# Reshaping a Nanobody Surface Against a Thioesterase, One Step at a Time

The target is a thioesterase from Alphaproteobacteria.

Target sequence: MDPVADDFDELGHVNNAVYLKWAQEIAVRHWSLIATPEMKAKWLWVVLRHEIDYRDPILPGDGVIARTWLGAAEGPRFDRFVDIRKPGAARAAASVKSTWVMIDAATRRPKRVGAEIFEAFGVSLSLSPSPGD

Starting nanobody, numbered sequentially from its first residue: EVQLVESGGGLVQPGGSLRLSCVGSGRNLFLYDMGWYRQAPGQEPEFLARINPFDGIKYADSVKGRFTISRDLAKSTVYLQMDYLKPEDTAVYYCNAESILGRREAWGQGTQVTVSS

Modelled complex:
């Protein structure tokens, strides 16, 4: 992904809030790539919490690489990590941990993350948290 | 507050195509369902298509297969590709945004689409 002019503050650095915008965009991208049309219509996600460390500024002309992976799931919550860095950099420009909550699109209420979701993301978790809701 | 601006309307012959765009302003457009409606004079608005923030899509039966909704999250833009247009598609086309968790709703000003020989 490449920064656009509106992403920079008056000091010429990427605005700190823009890192969260990028973290949300890659999360949606990841979901869009792995979810079936049925899952996309059935499930929504909202962020409960973002935790972000700002390490290095990103300047005009810098490229940006973002990588994302999943962490723990608990009930309707699913943790996600995002690493944002300049190409070739040894360390991240920003590191993000986000707690996402799965929402049933029809009822608009939180719903437990089940095996269907884990399988779609390719996350191997025990099936003991099975659908015995 | 969300503000929406449509573009891409115009005059087209039957069987032709148009692509409407709707550009939104607002830092939380990510959390909105976006959609398209149309209205002919003296009629109620007709739902056409919606896309949720996670790419869930719904079409009205009247346009399914001819219209395609899409979005560009980075540009805060939603599109309506309209193919095989018919005279009965003539209307003002409106973009709508509705928050997924709240009661906020925004409408664009509308863009005229006219399908005529």

Every structure and every verdict below is a prediction model's opinion of the interface; nothing was measured in a laboratory.

## Step 1: P53V

The first substitution replaced the binder's Pro53, in the second binding loop (CDR2), with valine. It was predicted to be strongly damaging, so the starting design remained the current lead. Pro53 had made only slight contact with the target's Val28 and Leu44, and the model could not place Val53 reliably. Proline restrains a loop's backbone, and losing that restraint may have mattered more than the contacts.

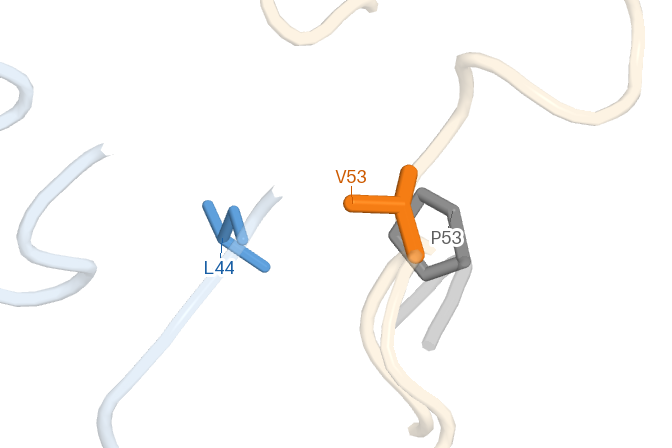
P53V near the target's Leu44, with the old side chain in gray, the new one in orange and target residues in blue. Here and below, any dashes link polar atoms that lie close in one sampled model; only those that persist from model to model count as bonds in the text.

## Step 2: L101G

Here Leu101 of the binder, in the third binding loop (CDR3), became glycine. Predicted binding was greatly reduced, and the current lead was kept. Leu101 had rested against the target's Val46, a strand residue. Glycine has no side chain to fill that space, which probably cost an apolar contact, although the model gave no dependable position for the new residue.

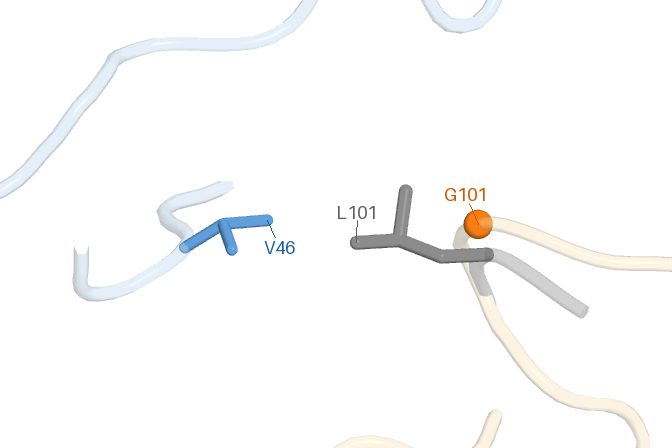
L101G beside the target's Val46.

## Step 3: S99D and L101V

Two CDR3 substitutions were made together: the binder's Ser99 became aspartate and Leu101 became valine. The pair was far inferior by the score and was not carried forward. Ser99 had no lasting contact with the target, while Leu101 again lay against the target's Val46. Valine is apolar but smaller than leucine, so some packing may have been lost. The two effects cannot be separated.

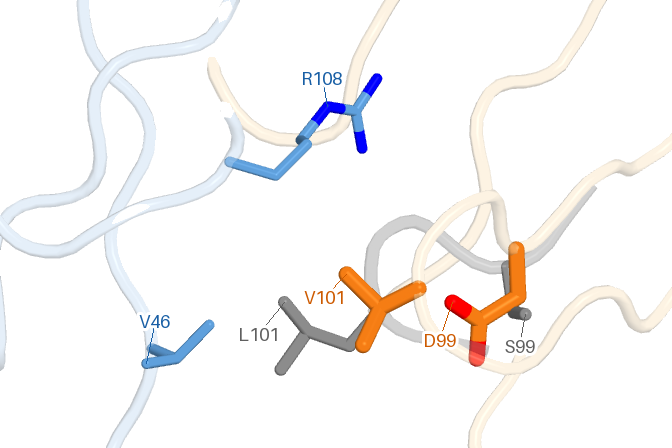
S99D and L101V, with the target's Val46 and Arg108.

## Step 4: G56D

The binder's Gly56, in CDR2, was changed to aspartate. This was predicted to impair binding severely, and the current lead did not change. Gly56 had just grazed the target's Lys40 and Ala41, at the end of a helix. An acidic side chain near a lysine might look attractive, yet the model settled on no trustworthy placement for Asp56. The contacts do not explain the result.

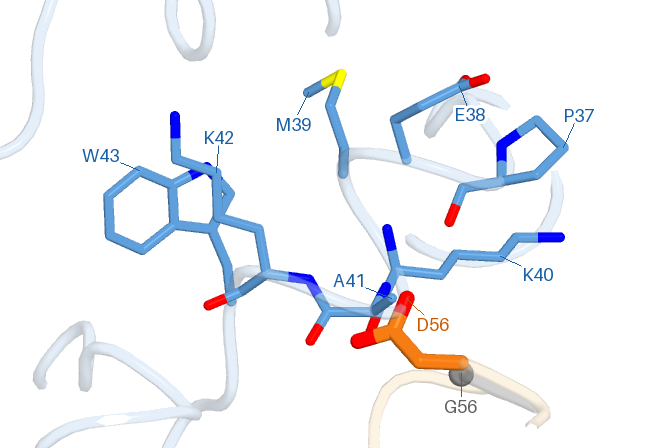
G56D near the target's Lys40 and Ala41.

## Step 5: P53W

Position 53 of the binder was tried again, this time with tryptophan. The substitution was predicted to be highly damaging, so Pro53 stayed. Its contacts with the target's Val28 and Leu44 had been slight, and the large aromatic ring of Trp53 was not placed with confidence. As with valine, losing proline's restraint on the loop is a plausible reason.

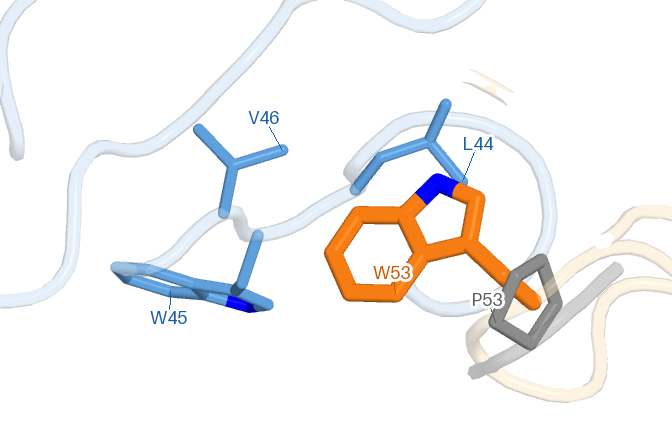
P53W with the target's Leu44, Trp45 and Val46.

## Step 6: F54L and G56N

Two CDR2 residues of the binder changed at once: Phe54 to leucine and Gly56 to asparagine. Together they were far inferior by the score, and neither was kept. Phe54 had sat among the target's Val28, Trp31, Leu44, Trp45 and Trp100, whereas Gly56 only brushed Lys40 and Ala41. Leucine lacks an aromatic ring, a likely handicap among tryptophans, but the asparagine may have contributed to the loss.

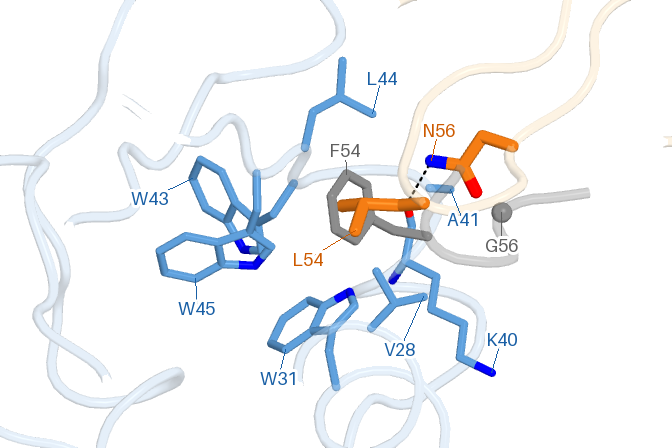
F54L and G56N, with the target's Val28, Trp31, Lys40, Leu44 and Trp45.

## Step 7: G56E and L101Y

This step joined G56E in the binder's CDR2 to L101Y in its CDR3. Predicted binding fell sharply, and the current lead was retained. Gly56 had touched the target's Lys40 and Ala41 lightly, and Leu101 had packed against Val46. Neither replacement received a reliable position. Tyrosine is bulkier and more polar than leucine, which may have suited the space beside Val46 poorly, but the glutamate's share is unknown.

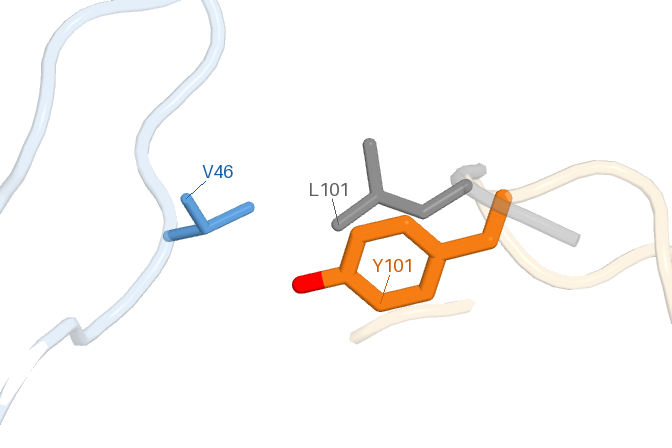
L101Y, one of this step's two substitutions, beside the target's Val46.

## Step 8: N52L

The binder's Asn52, in CDR2, became leucine. The substitution was predicted to be severely damaging and was dropped. Asn52 had used its side chain to hydrogen-bond with the backbone of the target's Lys40 while also packing against Leu44. Leucine could offer apolar contact but cannot form that hydrogen bond, which is the probable cost.

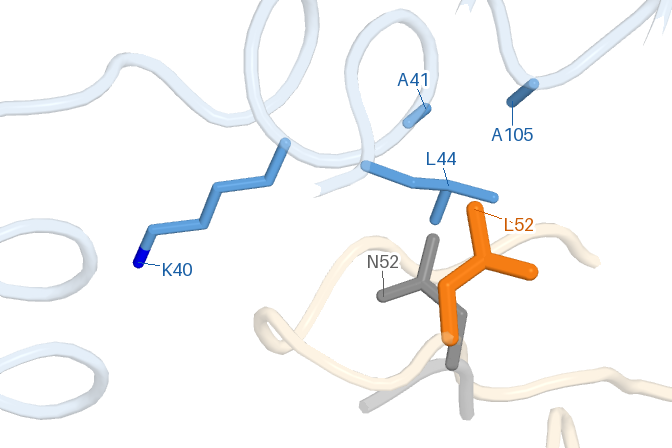
N52L around the target's Lys40, Ala41, Leu44 and Ala105.

## Step 9: F54Y

At position 54 of the binder, phenylalanine gave way to tyrosine. Predicted binding was improved, and Tyr54 entered the current lead. The new ring kept the contacts with the target's Val28, Trp31, Leu44 and Trp45, gave up Trp100, and added a side-chain hydrogen bond to the backbone of Trp45. That bond probably helped, since phenylalanine has no hydroxyl.

Elsewhere, the binder's Glu98 gained a salt bridge with the target's Arg108, and Ser99 a backbone hydrogen bond to the same residue. In exchange, the binder's Phe30 left Trp100, and Asp55 lost its contacts with Ser32 and Lys40.

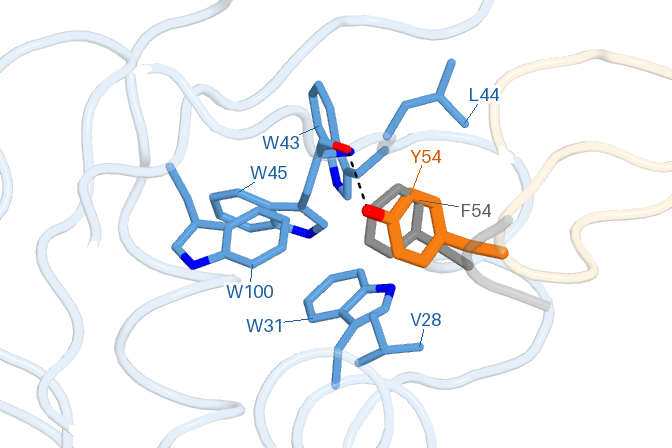
F54Y among the target's Val28, Trp31, Leu44, Trp45 and Trp100.

## Step 10: Y54L and I100V

The binder's new Tyr54 was replaced by leucine, and Ile100 in CDR3 by valine. The combination was predicted to impair binding heavily, so both original residues stayed. Tyr54 had offered aromatic packing and its hydrogen bond to the target's Trp45 backbone, neither of which leucine can reproduce. Ile100 had packed against the target's Leu44, and the smaller valine may have added to the loss.

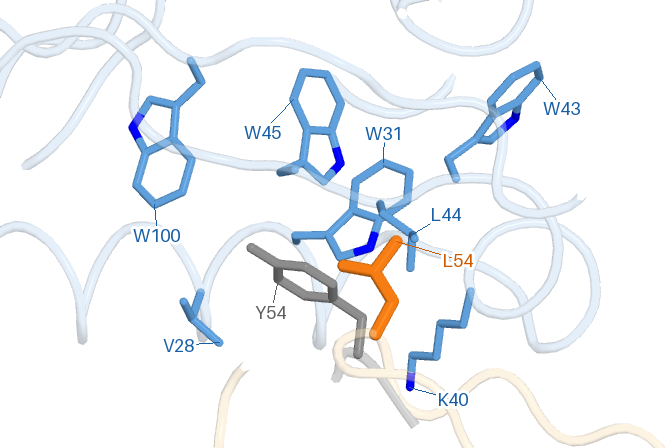
Y54L, one of this step's two substitutions, with the target's Val28, Trp31, Leu44 and Trp45.

## Step 11: E98W and L101I

Two CDR3 substitutions in the binder came together: Glu98 to tryptophan and Leu101 to isoleucine. The pair was far superior by the score, and both joined the current lead. Glu98 had formed a salt bridge with the target's Arg108. Trp98 gave that up but reached Leu44, Val46 and Ile103 while still packing on Arg108. Residue 101, previously without a steady contact, now met Gln24 and Val47.

The binder also shifted on the target, bringing its Phe30 to Glu25 and Arg29 and its Leu31 to Val28. Broader apolar contact is a reasonable explanation, but credit cannot be divided between the two.

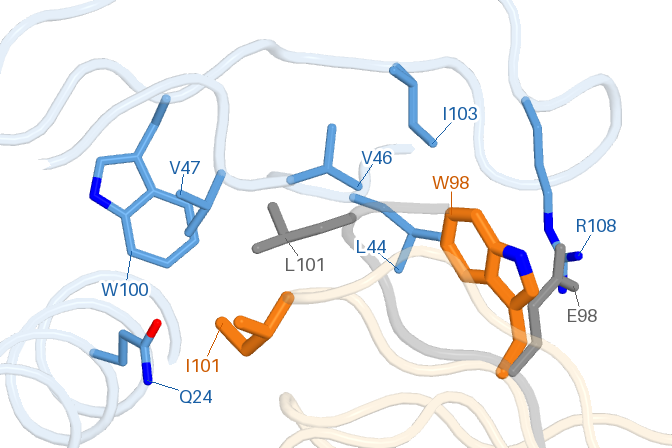
E98W and L101I, with the target's Gln24, Leu44, Val46, Val47, Ile103 and Arg108.

## Step 12: L31S

In the binder's first loop (CDR1), Leu31 became serine. This was predicted to be strongly damaging, and Leu31 was kept. It had packed against the target's Val28, on a helix; Ser31 held no lasting contact. The binder moved, and its Phe30 lost Glu25, Val28 and Arg29. New contacts appeared, including a salt bridge from the binder's Glu105 to the target's Arg108, but did not make up the difference. Serine is small and polar, probably a poor stand-in beside valine.

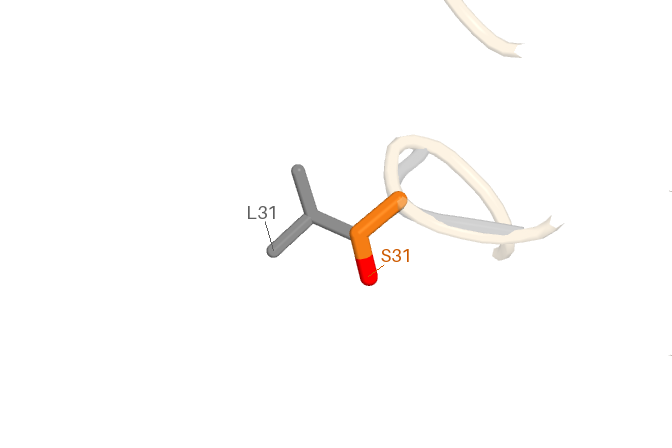
L31S in the binder's first loop, where no target residue lies close enough to be drawn.

## Step 13: L31N and Y54M

The binder's Leu31 was changed to asparagine and its Tyr54 to methionine. Together they were far inferior by the score, and the current lead stood. Leu31 had covered the target's Val28. Tyr54 had packed on Val28, Trp31, Ser32, Lys40 and Leu44, and bonded to the backbone of Trp45. Asparagine is polar and methionine is not aromatic, so either could have hurt; the test does not say which did.

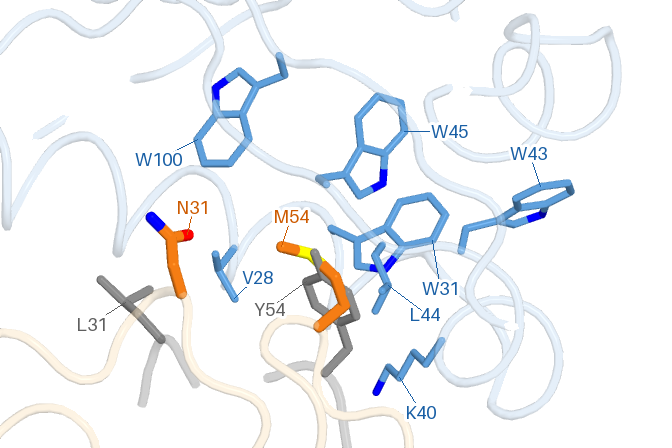
L31N and Y54M, with the target's Val28, Trp31, Lys40, Leu44 and Trp45.

## Step 14: N28D and G56S

This step paired N28D in the binder's CDR1 with G56S in its CDR2. Predicted binding was improved, and both substitutions were carried forward. Asn28 had only skimmed the target's Glu25, and Asp28 put a like charge near it, which would not normally help. Ser56, by contrast, packed on Lys40, where glycine had made only slight contact. That gain may have contributed, but the pair was not separated.

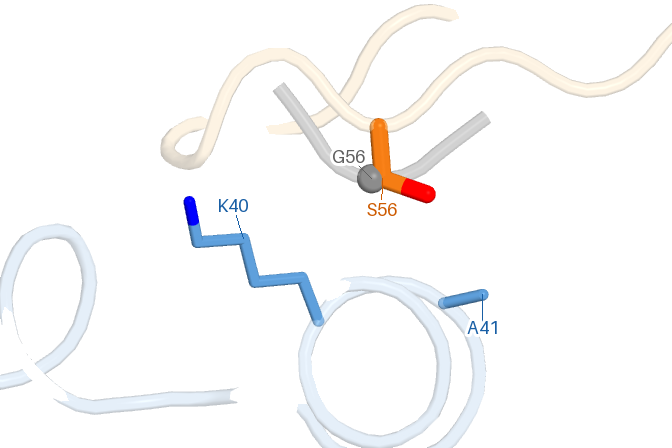
G56S, one of this step's two substitutions, beside the target's Lys40 and Ala41.

## Step 15: L31R

The binder's Leu31 was tested once more, now as arginine. The substitution was predicted to impair binding badly and was not kept. Arg31 traded the contact with the target's Val28 for packing and a hydrogen bond with Gln24. Meanwhile, the binder's Trp98 lost Val46 and Ile103, and Phe30 lost Arg29. A charged side chain seems a poor replacement for leucine's apolar contact here.

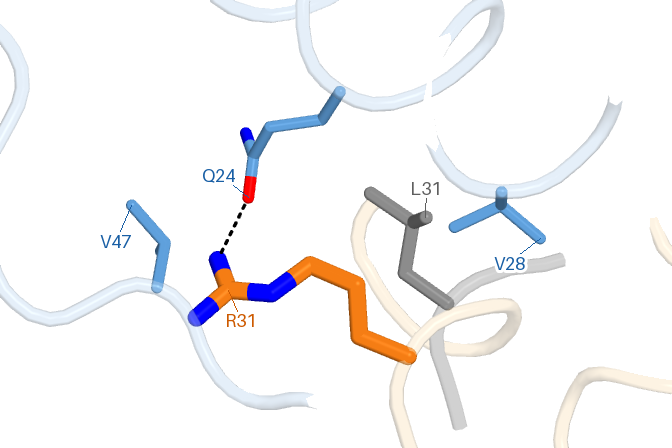
L31R, with the target's Gln24, Val28 and Val47.

## Step 16: D28L

The binder's Asp28 became leucine. Predicted binding was reduced, though less severely than in many earlier steps, and Asp28 remained. Leu28 removed the like charge near the target's Glu25 and packed on Lys21. However, the binder's Phe30 lost Arg29 while gaining Gln24, and its Leu31 lost Val28. Those losses in neighboring contacts may have outweighed the local gain.

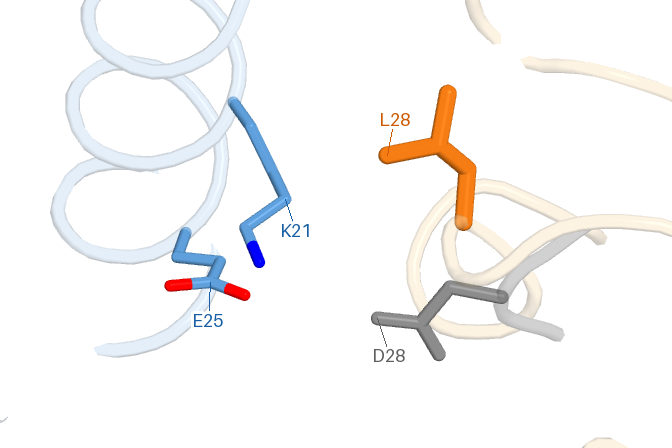
D28L near the target's Lys21 and Glu25.

## Step 17: Y54F

Tyr54 of the binder was returned to phenylalanine, the residue in the starting design. The reversal was predicted to be severely damaging, so tyrosine stayed. Tyr54 had packed on the target's Val28, Trp31, Lys40 and Leu44 and hydrogen-bonded to the backbone of Trp45. Phenylalanine keeps the ring but lacks the hydroxyl, so the lost hydrogen bond is the likeliest reason.

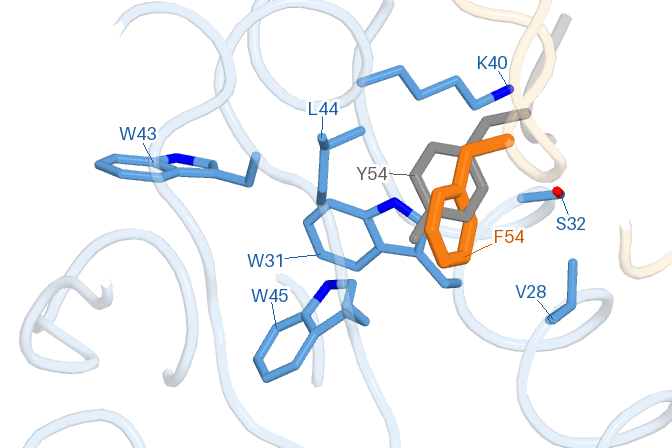
Y54F, with the target's Val28, Trp31, Lys40, Leu44 and Trp45.

## Step 18: G102T

In CDR3, the binder's Gly102 was changed to threonine. The substitution was predicted to be advantageous and was adopted. Neither residue made a steady contact with the target, so the interface offers no direct explanation.

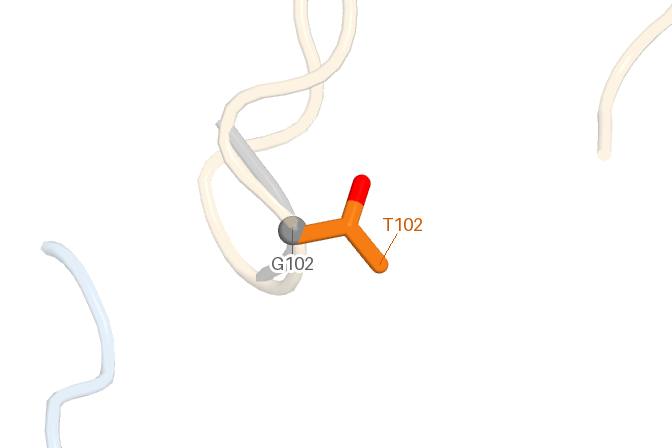
G102T in the binder's third loop, with no target residue close enough to be drawn.

## The final design

The overall best was the lead after G102T, which also carried N28D, F54Y, G56S, E98W and L101I. It was predicted to be far superior to the starting design.

Final sequence: EVQLVESGGGLVQPGGSLRLSCVGSGRDLFLYDMGWYRQAPGQEPEFLARINPYDSIKYADSVKGRFTISRDLAKSTVYLQMDYLKPEDTAVYYCNAWSIITRREAWGQGTQVTVSS

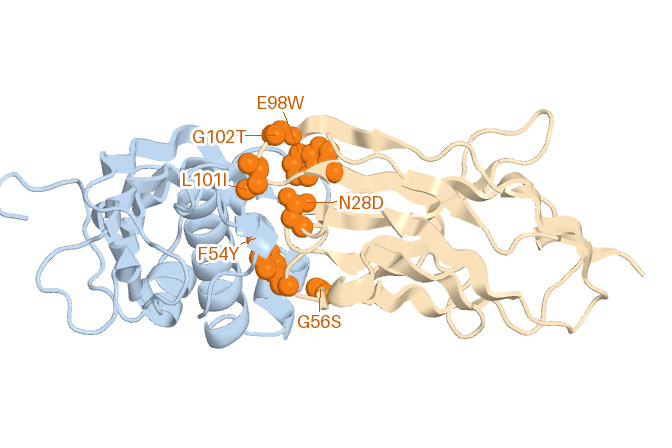
The whole final complex, with the target in pale blue, the binder in pale orange and the changed side chains as orange spheres.

## What this target wants from a binder

The predictions favored an aromatic residue with a hydroxyl at binder position 54: tyrosine packs on the target's Val28, Trp31, Lys40 and Leu44 and bonds to the backbone of Trp45. Phenylalanine was inferior in both direct comparisons; leucine and methionine failed only in combinations.

Position 31 favored apolar leucine against the target's helix. Serine and arginine were each predicted to be damaging alone, and asparagine in a pair. Position 52 favored asparagine, which bonds to the backbone of Lys40, and position 53 favored proline over both valine and tryptophan.

In CDR3, Trp98 and Ile101 were favored as a pair, covering the target's Val46, Val47, Ile103 and the side of Arg108. Glycine at 101 was unfavorable alone in the starting design. The binder's Asp33 formed a salt bridge with Arg108 in the final model and is sensible to preserve, though it was never varied.

Some advice is less certain. Serine at 56 was accepted alongside Asp28, while aspartate at 56 was damaging despite nearby Lys40, so opposite charge alone is a weak guide. Asp28 outscored leucine, but its advantage over asparagine was never isolated. Thr102 was favored without a visible cause. Overall, the predictions favor keeping apolar and aromatic contacts, preserving side-chain bonds to the target's backbone, and avoiding polar replacements at Leu31.